Researcher: The binder, a nanobody, covers a patch of strands, flanking loops and a helical edge on L-rhamnose mutarotase from Actinomycetes.

The target sequence is MSSAGPGEPFEFHTFLAPGRGPAYDDFHRAIPADLDAVMRAAGVIAWRIYRNDLILTHQVVALDRQHMDEVLDKDPVNQRWQQEVAPYLVDTPATDIGDDPGDLVWDFSWPTR

The starting design is QVQLVESGGGLVQAGGSLRLSCAASGLTISTYAMGWFRQAPGKEREFVAAIPLSWLTYYADSVKGRFTISRDNSKNTQYLQMNSLKPEDTAVYYCAAAENGSGLRSGNYDYWGQGTQVTVSS

Modelled complex:
Amino acid sequence: MSSAGPGEPFEFHTFLAPGRGPAYDDFHRAIPADLDAVMRAAGVIAWRIYRNDLILTHQVVALDRQHMDEVLDKDPVNQRWQQEVAPYLVDTPATDIGDDPGDLVWDFSWPTR
Amino acid sequence: QVQLVESGGGLVQAGGSLRLSCAASGLTISTYAMGWFRQAPGKEREFVAAIPLSWLTYYADSVKGRFTISRDNSKNTQYLQMNSLKPEDTAVYYCAAAENGSGLRSGNYDYWGQGTQVTVSS
């Protein structure tokens, strides 16, 4: 069964470069209108980011995770957003992530109907 | 039934390259966080690389710049390209899949392959 159920939450982590936490928070204070539209078109219902020091926990709900991944991977708005975020991030994961995701720093959501 | 099958391991001289493949059946890799782990004799299984989303990849510090994880959703297969191999890379390499896309620890992965041996001679 390819779908683990439409709307099933999934979680992954990204990791900040040392000292970039507050700047990351500032960068994420608002969701640009073009990114908001792309996320809705990709079937994203909710995307929340929590920060605990240098560890970012993403919690995502999508209508269809495969469709979301395929649409966002190719979308120029998402590609530009990922390029803008990249200077804050490292591609080597933390050794221990822990159980406390920390504070909410980014919140995209709309109700499922 | 979920099955992950690794291939492409073998014996290679230091400085050489290998490409590992992991063919999946019974699951669709684009809906999973896919990863590679390795276990050397007498050591704990350790993280090598992960691809939680098509545009998001991670590497252990020890392999960064030398290894590249990728996937081909049309073939339901992930890959690990290993360049500039060192004797310290000698291990059994495991393909892994996490249903909920969480964590980088081996305990967060739900499905595992049987492993493929990589041996790097000096």
């Amino acid at each position: 069964m390819s779908s683990a159920g439409p709307g099933e939450p999934f979680e992954f982590h990204t990791f900040l470069a040392p000292g970039r936490g507050p700047a990351y928070d500032d960068f994420h204070r608002a969701i640009p209108a073009d990114l908001d539209a792309v996320m809705r078109a990709a079937g994203v219902i909710a995307w929340r980011i929590y920060r605990n020091d240098l560890i970012l926990t993403h919690q995502v709900v999508a209508l269809d995770r495969q469709h979301m991944d395929e649409v966002l991977d190719k979308d120029p708005v998402n590609q530009r957003w990922q390029q803008e975020v990249a200077p804050y991030l490292v591609d080597t994961p933390a050794t221990d992530i822990g159980d406390d995701p920390g504070d909410l720093v980014w919140d995209f959501s709309w109700p499922t109907r | 039934q979920v099955q992950l099958v690794e291939s492409g391991g073998g014996l290679v001289q230091a400085g050489g390259s290998l490409r590992l493949s992991c063919a999946a059946s019974g699951l669709t890799i684009s809906t999973y966080a896919m990863g590679w782990f390795r276990q050397a004799p007498g050591k704990e299984r350790e993280f090598v690389a992960a691809i939680p989303l098509s545009w998001l990849t991670y590497y252990a510090d020890s392999v960064k710049g030398r290894f590249t994880i990728s996937r081909d959703n049309s073939k339901n297969t992930q890959y690990l390209q290993m360049n500039s191999l060192k004797p310290e890379d000698t291990a059994v390499y495991y393909c892994a899949a996490a249903e909920n896309g969480s964590g980088l620890r081996s305990g967060n992965y739900d499905y595992w392959g049987q492993g493929t041996q990589v041996t790097v001679s000096s």

How do they meet?

Modeller: Every structure and binding outcome here is a prediction, with nothing measured. Numbering runs sequentially along each chain, not by an antibody scheme. CDR1 meets the target's helical Arg65 and Gln66. CDR2 spans its helical Asp69, the strand from Phe12 to Phe15, and the loop carrying Asp91 and Pro93. CDR3 reaches that strand and loop too. The start is our current lead.

Researcher: What does Ser30Met/Gly103Lys do to the binder?

Modeller: Ser30 in CDR1 hydrogen-bonds to the target's Gln66, and Gly103 in CDR3 grazes its Ile97. Predicted affinity decreases sharply. No reliable binding pose emerges, so the new contacts are unknown. Both side chains grow, and crowding at either site is possible.

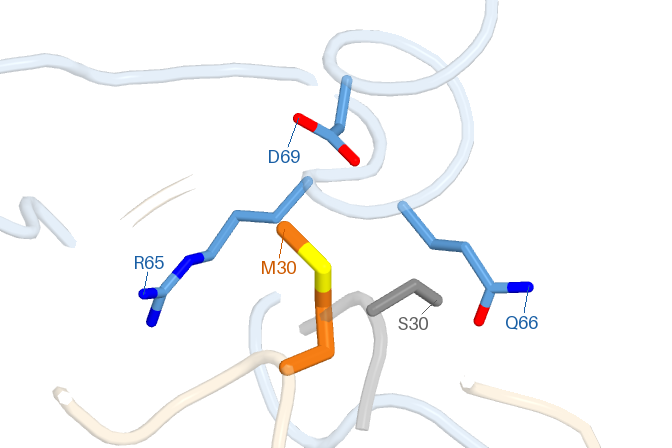
Ser30Met near the target's Arg65, Gln66 and Asp69, with the old side chain gray, the new one orange and target residues blue. Here and below, any dashes link polar atoms that lie close in one sampled model; some don't hold up in repeat predictions, and the text doesn't count them.

Researcher: And Ser54Met/Tyr58His, both in CDR2?

Modeller: Ser54 hydrogen-bonds to the target's Asp69 and touches Asp73. Tyr58 bonds to the target's His13 backbone and lies against Thr14, Phe15, Asp91 and Pro93. This mutant is expected to be a much weaker binder, again without a trustworthy pose. Methionine lacks serine's hydroxyl and histidine lacks tyrosine's reach, so either could be responsible.

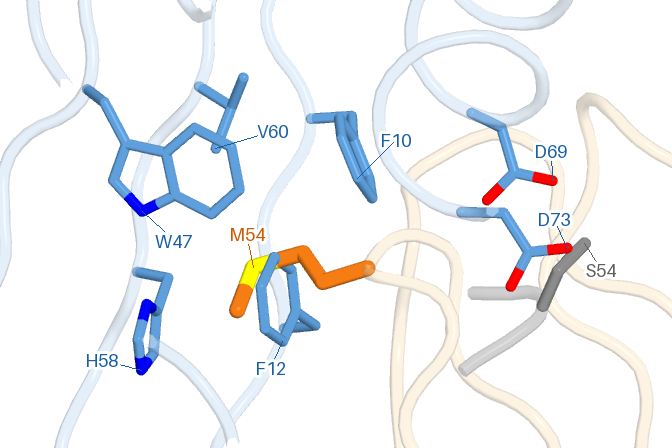
Ser54Met, overlaid on the lead's pose, near the target's Phe12, Trp47, Asp69 and Asp73.

Researcher: What about Gly103Ser/Leu104Phe in CDR3?

Modeller: Gly103 is marginal to the interface, while Leu104 rests on the target's Pro93. The modelled interaction gets far weaker. Ser103 finds no lasting partner, and Phe104 touches the target's Phe15 as well as Pro93. The contacts don't explain the loss, though the loop may need glycine's flexibility or dislike the ring's bulk.

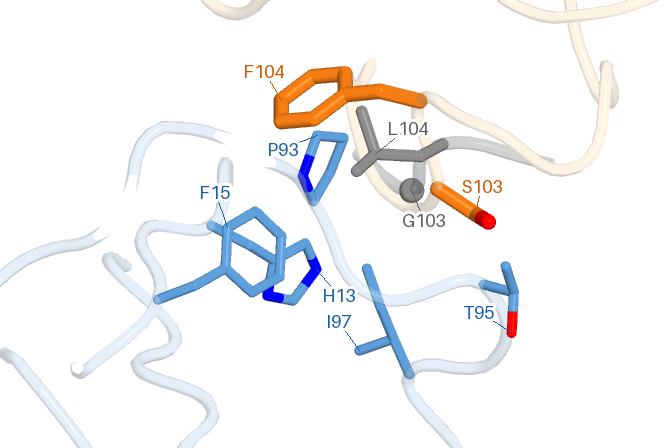
Gly103Ser/Leu104Phe near the target's Phe15, Pro93 and Ile97.

Researcher: How does Glu99Tyr/Leu104Val fare?

Modeller: Glu99 in CDR3 only brushes the target's Arg65, and Leu104 sits on its Pro93. Predicted affinity increases, making this the current lead. Tyr99 lies against the target's Ser3, Glu8 and Phe10, hydrogen-bonding to the Glu8 backbone and, through its own backbone, to Arg65. Val104 keeps the Pro93 contact. A neutral ring plausibly suits this acidic, partly aromatic corner, though valine may contribute.

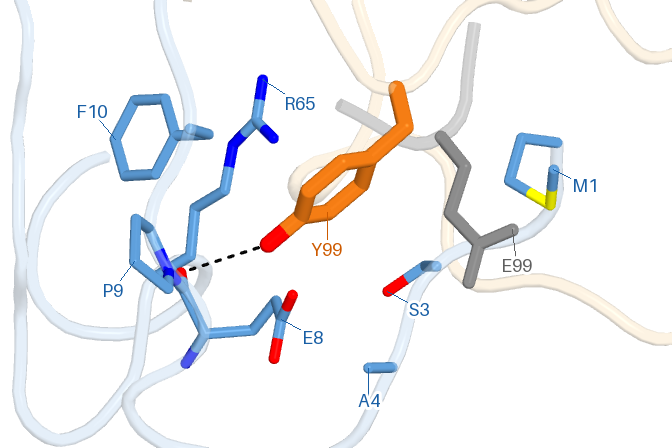
Glu99Tyr near the target's Ser3, Glu8, Phe10 and Arg65.

Researcher: What happens with Tyr32His/Tyr59Ser?

Modeller: Tyr32 in CDR1 skims the target's Ser2 and Arg65, and Tyr59 in CDR2 pairs backbone to backbone with its Asp91. Predicted binding is greatly reduced. The binder moves, although Ser59 keeps that pairing and His32 still grazes Arg65. Perhaps one or both tyrosines support the binder's own shape.

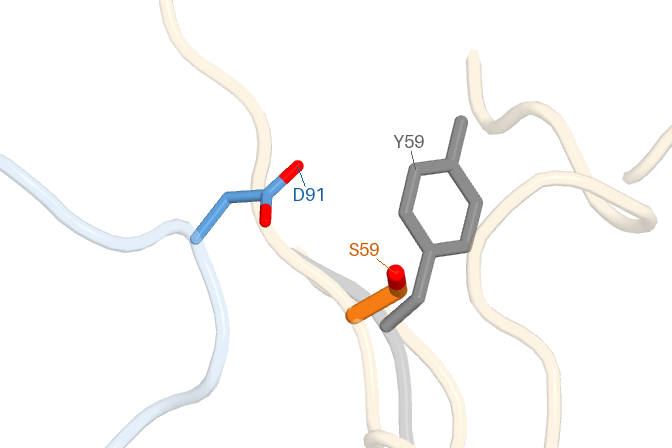
Tyr59Ser beside the target's Asp91.

Researcher: And Ser30Glu/Tyr58Ser?

Modeller: In the current lead, Ser30 touches the target's Gln66, and Tyr58 links its His13 and Phe15 with Asp91 and Pro93. The mutant is predicted to bind far more weakly, and its placement is uncertain. Serine probably cannot span that gap, while glutamate may be unwelcome near an acidic helix.

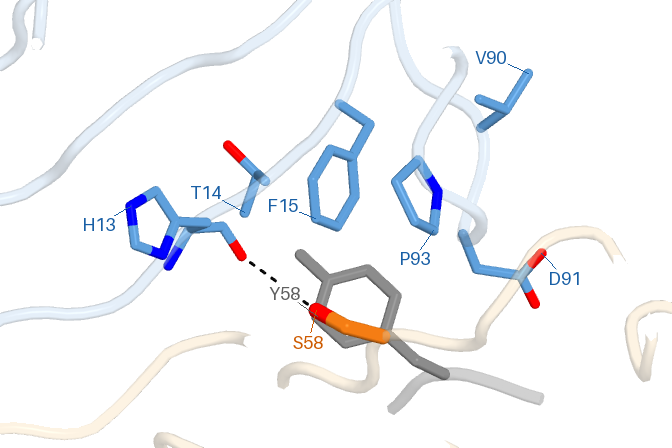
Tyr58Ser near the target's His13, Phe15, Asp91 and Pro93.

Researcher: What does Thr31Pro/Ser102Arg do?

Modeller: Thr31 in CDR1 contacts the target's Arg65 and Gln66, while Ser102 in CDR3 contacts its His13 and Phe15. Predicted affinity decreases steeply. Pro31 keeps only a backbone bond to Arg65. Arg102 gains a salt bridge to the target's Glu11 but loses the backbone bond to His13, and the binder's Arg71 loses its bridge to the target's Asp69. The new charge pair apparently cannot offset these losses.

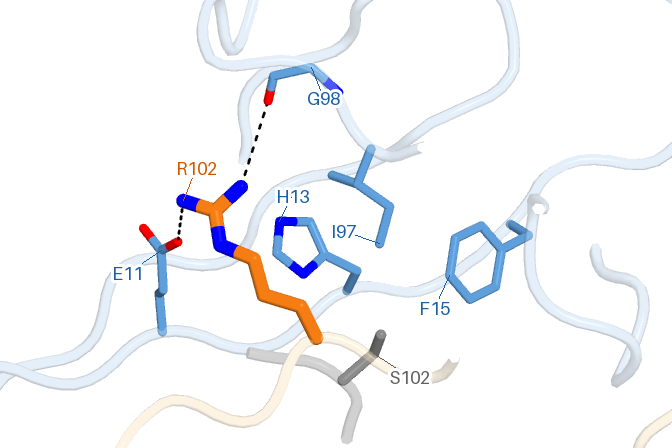
Ser102Arg near the target's Glu11, His13 and Phe15.

Researcher: How about Thr31Gln/Gly101Trp?

Modeller: Thr31 has those same helix contacts, and Gly101 in CDR3 pairs with the backbone of the target's Glu11. The modelled interaction gets stronger, and this becomes the current lead. Gln31 keeps the backbone bond to Arg65. Trp101 retains the pairing, adds a backbone bond to the target's His13, and spreads over Phe12, His13 and Phe15. Covering that aromatic strand is the likelier benefit, although the substitutions come together.

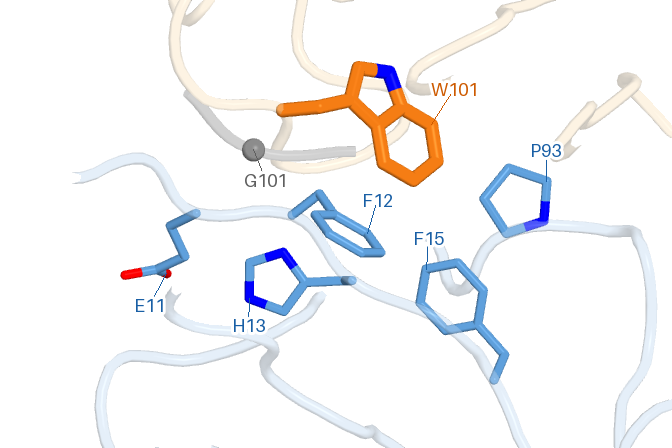
Gly101Trp near the target's Glu11, Phe12, His13, Phe15 and Pro93.

Researcher: And Ile29Val/Tyr59Phe?

Modeller: Ile29 in CDR1 has no persistent target contact, and Tyr59 pairs with the target's Asp91 backbone. Predicted binding is improved, so both substitutions join the current lead. Val29 stays off the target. Phe59 keeps the pairing and adds a backbone bond to the target's Thr92, while the binder's framework Asn73 bonds to the target's Glu70. Neither new bond uses an altered side chain, suggesting an indirect adjustment of fit.

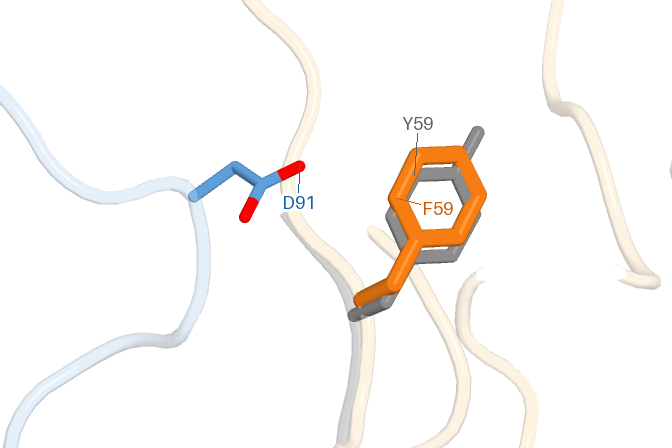
Tyr59Phe beside the target's Asp91.

Researcher: What comes of Thr57Lys/Gly103His?

Modeller: Thr57 in CDR2 just reaches the target's Asp91, and Gly103 grazes its Pro93. The mutant is expected to be a weaker binder. Lys57 forms no salt bridge with Asp91. His103 leans on the target's Ile97, but the binder's Val104 loses its contact with the target's Thr95. A side chain at 103 may disturb the loop, consistent with the lysine and serine mutants.

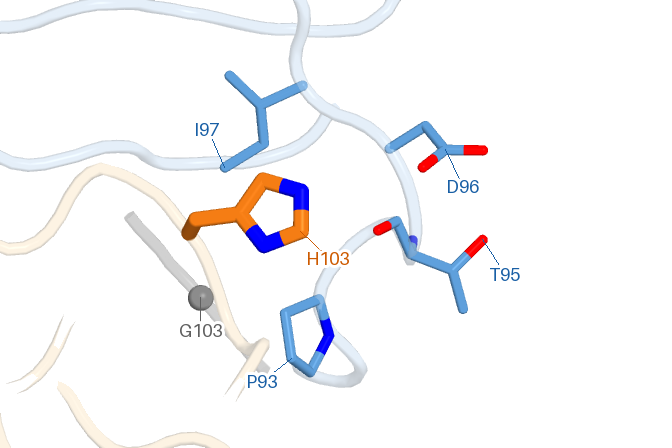
Gly103His near the target's Pro93, Thr95, Asp96 and Ile97.

Researcher: What if Phe59Tyr/Trp101Gly restores those starting residues?

Modeller: Phe59 bonds to the target's Asp91 and Thr92, and Trp101 covers its strand and Pro93. The modelled interaction gets much weaker. The binder repositions, and neither restored residue holds a stable contact. Losing the indole plausibly loosens CDR3, but earlier leads make contacts with this same pair, so the surrounding sequence seems to matter too.

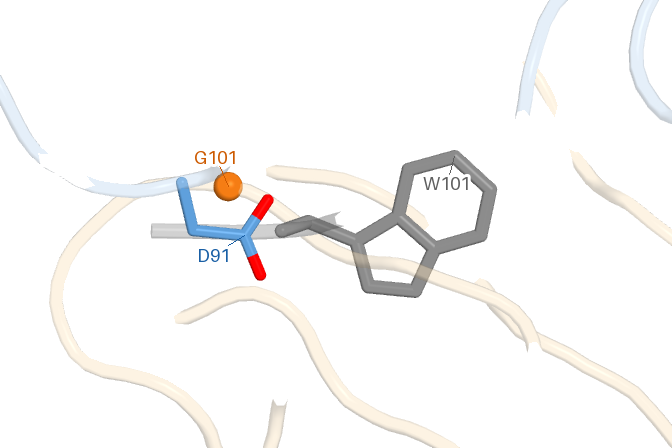
Trp101Gly, with the two binders superimposed and the target's Asp91 drawn.

Researcher: And Ser54Lys/Tyr99Arg?

Modeller: Ser54 bonds to the target's Asp69, and Tyr99 lies against its Glu8 and Phe10. Predicted affinity decreases substantially. Lys54 keeps the backbone bond to Asp69 but loses the side-chain bond. Arg99 still bonds to the Glu8 backbone, yet gives up the ring's packing and sits close to the target's Arg65. Repulsion there may outweigh any attraction to nearby acids.

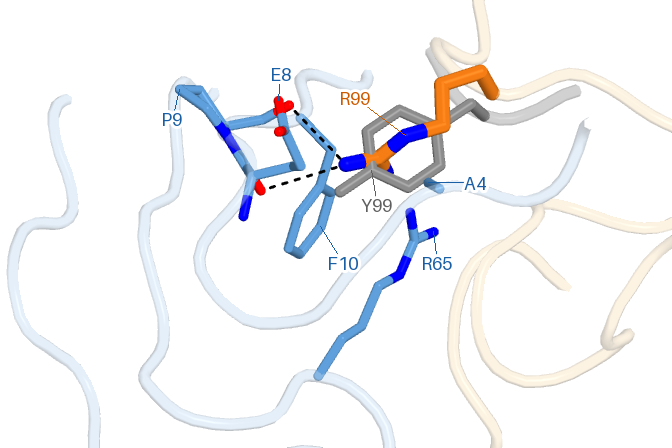
Tyr99Arg near the target's Glu8, Phe10 and Arg65.

Researcher: How does Ser30Tyr/Trp55Thr turn out?

Modeller: Ser30 touches the target's Gln66, while Trp55 in CDR2 nestles among its helical Asp69, Leu72, Asp73 and Gln82. It is predicted to bind much more weakly. Tyr30 extends to Asp69, but Thr55 touches only Asp73, and the binder settles differently, losing contacts with the target's Thr14 and Pro93. Threonine is probably too small to fill the tryptophan's space.

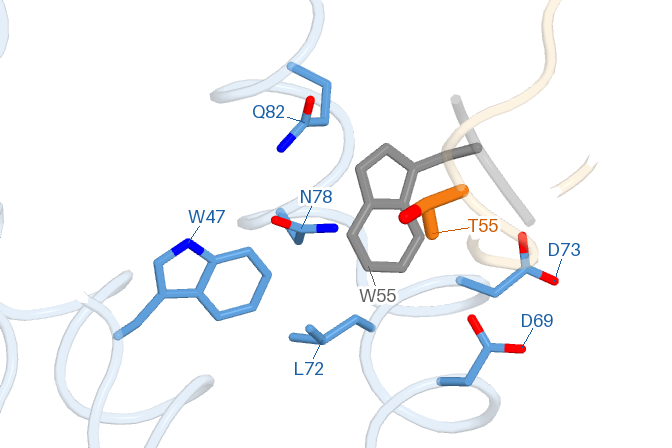
Trp55Thr near the target's Asp69, Leu72, Asp73 and Gln82.

Researcher: What about Leu53Ile/Tyr58Ile?

Modeller: Leu53 in CDR2 rests on the target's Phe12, and Tyr58 joins its strand to the Pro93 loop. Predicted binding is strongly reduced. Ile53 keeps Phe12 and also touches the target's Asp69. Ile58 retains the target's Phe15 and Asp91 but loses Thr14, Pro93 and the His13 hydrogen bond. Alongside the histidine and serine mutants, this suggests that position 58 needs both a broad ring and a far-reaching hydroxyl.

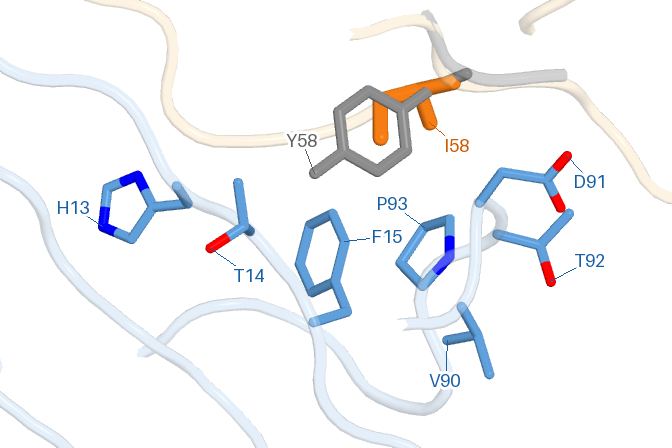
Tyr58Ile near the target's His13, Thr14, Phe15, Asp91 and Pro93.

Researcher: And the reversion Gln31Thr/Tyr99Glu?

Modeller: Gln31 contacts the target's Arg65 and Gln66, and Tyr99 its Glu8, Phe10 and Arg65. The modelled interaction gets far weaker. Thr31 keeps the helix contacts, whereas Glu99 loses the ring's packing and puts a negative charge beside Glu8. That makes position 99 the likelier cause.

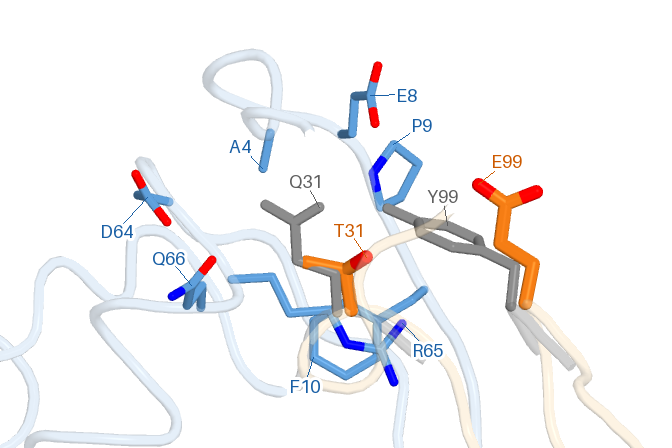
Gln31Thr/Tyr99Glu near the target's Glu8, Phe10, Arg65 and Gln66.

Researcher: What happens with Tyr99Glu/Val104Tyr?

Modeller: Tyr99 occupies that same corner, and Val104 touches the target's Pro93 and Thr95. This mutant is expected to be a far weaker binder. Glu99 only skims the target's Phe10, Glu11 and Arg65. Tyr104 keeps Pro93 but loses Thr95, and the binder's Phe47 and Tyr58 both leave Pro93. A ring at 104 may crowd its neighbours, compounding the loss at 99.

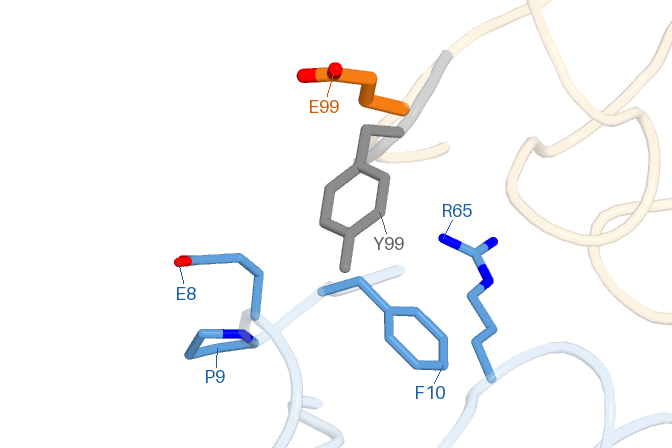
Tyr99Glu near the target's Glu8, Pro9, Phe10 and Arg65.

Researcher: Which design comes out best overall?

Modeller: The current lead, carrying Ile29Val/Thr31Gln/Tyr59Phe/Glu99Tyr/Gly101Trp/Leu104Val. It is predicted to bind far more tightly than the start, with a confidently modelled interface.

Its sequence is QVQLVESGGGLVQAGGSLRLSCAASGLTVSQYAMGWFRQAPGKEREFVAAIPLSWLTYFADSVKGRFTISRDNSKNTQYLQMNSLKPEDTAVYYCAAAYNWSGVRSGNYDYWGQGTQVTVSS

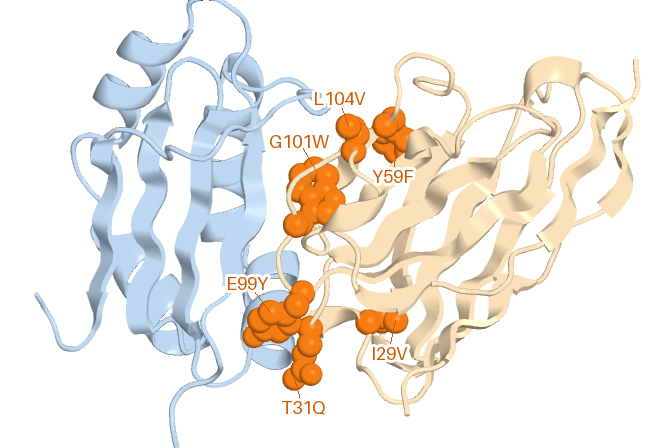
The final complex, with the target pale blue, the binder pale orange and side chains that differ from the start as orange spheres.

Researcher: So what does this target want from a binder?

Modeller: Substitutions come in pairs, so individual preferences are inferences. The predictions favor large aromatics at four binder positions: Trp55 against the target's helices, Tyr58 between its strand and Pro93 loop, Tyr99 beside its Glu8 and Phe10, and Trp101 over its Phe12 to Phe15 stretch.

Around these, they favor a small hydroxyl at binder position 54 for the target's Asp69, a compact hydrophobic residue at 104 for its Pro93 and Thr95, and phenylalanine at 59, whose backbone meets its Asp91. The binder's framework Lys64 and Arg71 supply salt bridges to the target's Asp91 and Asp69.

The predictions favor keeping the binder's Ser30, Ser102 and Gly103 small. They weigh against shrinking the aromatics, placing either charge at 99 or a ring at 104, and adding lysine or arginine simply because the target surface is acidic.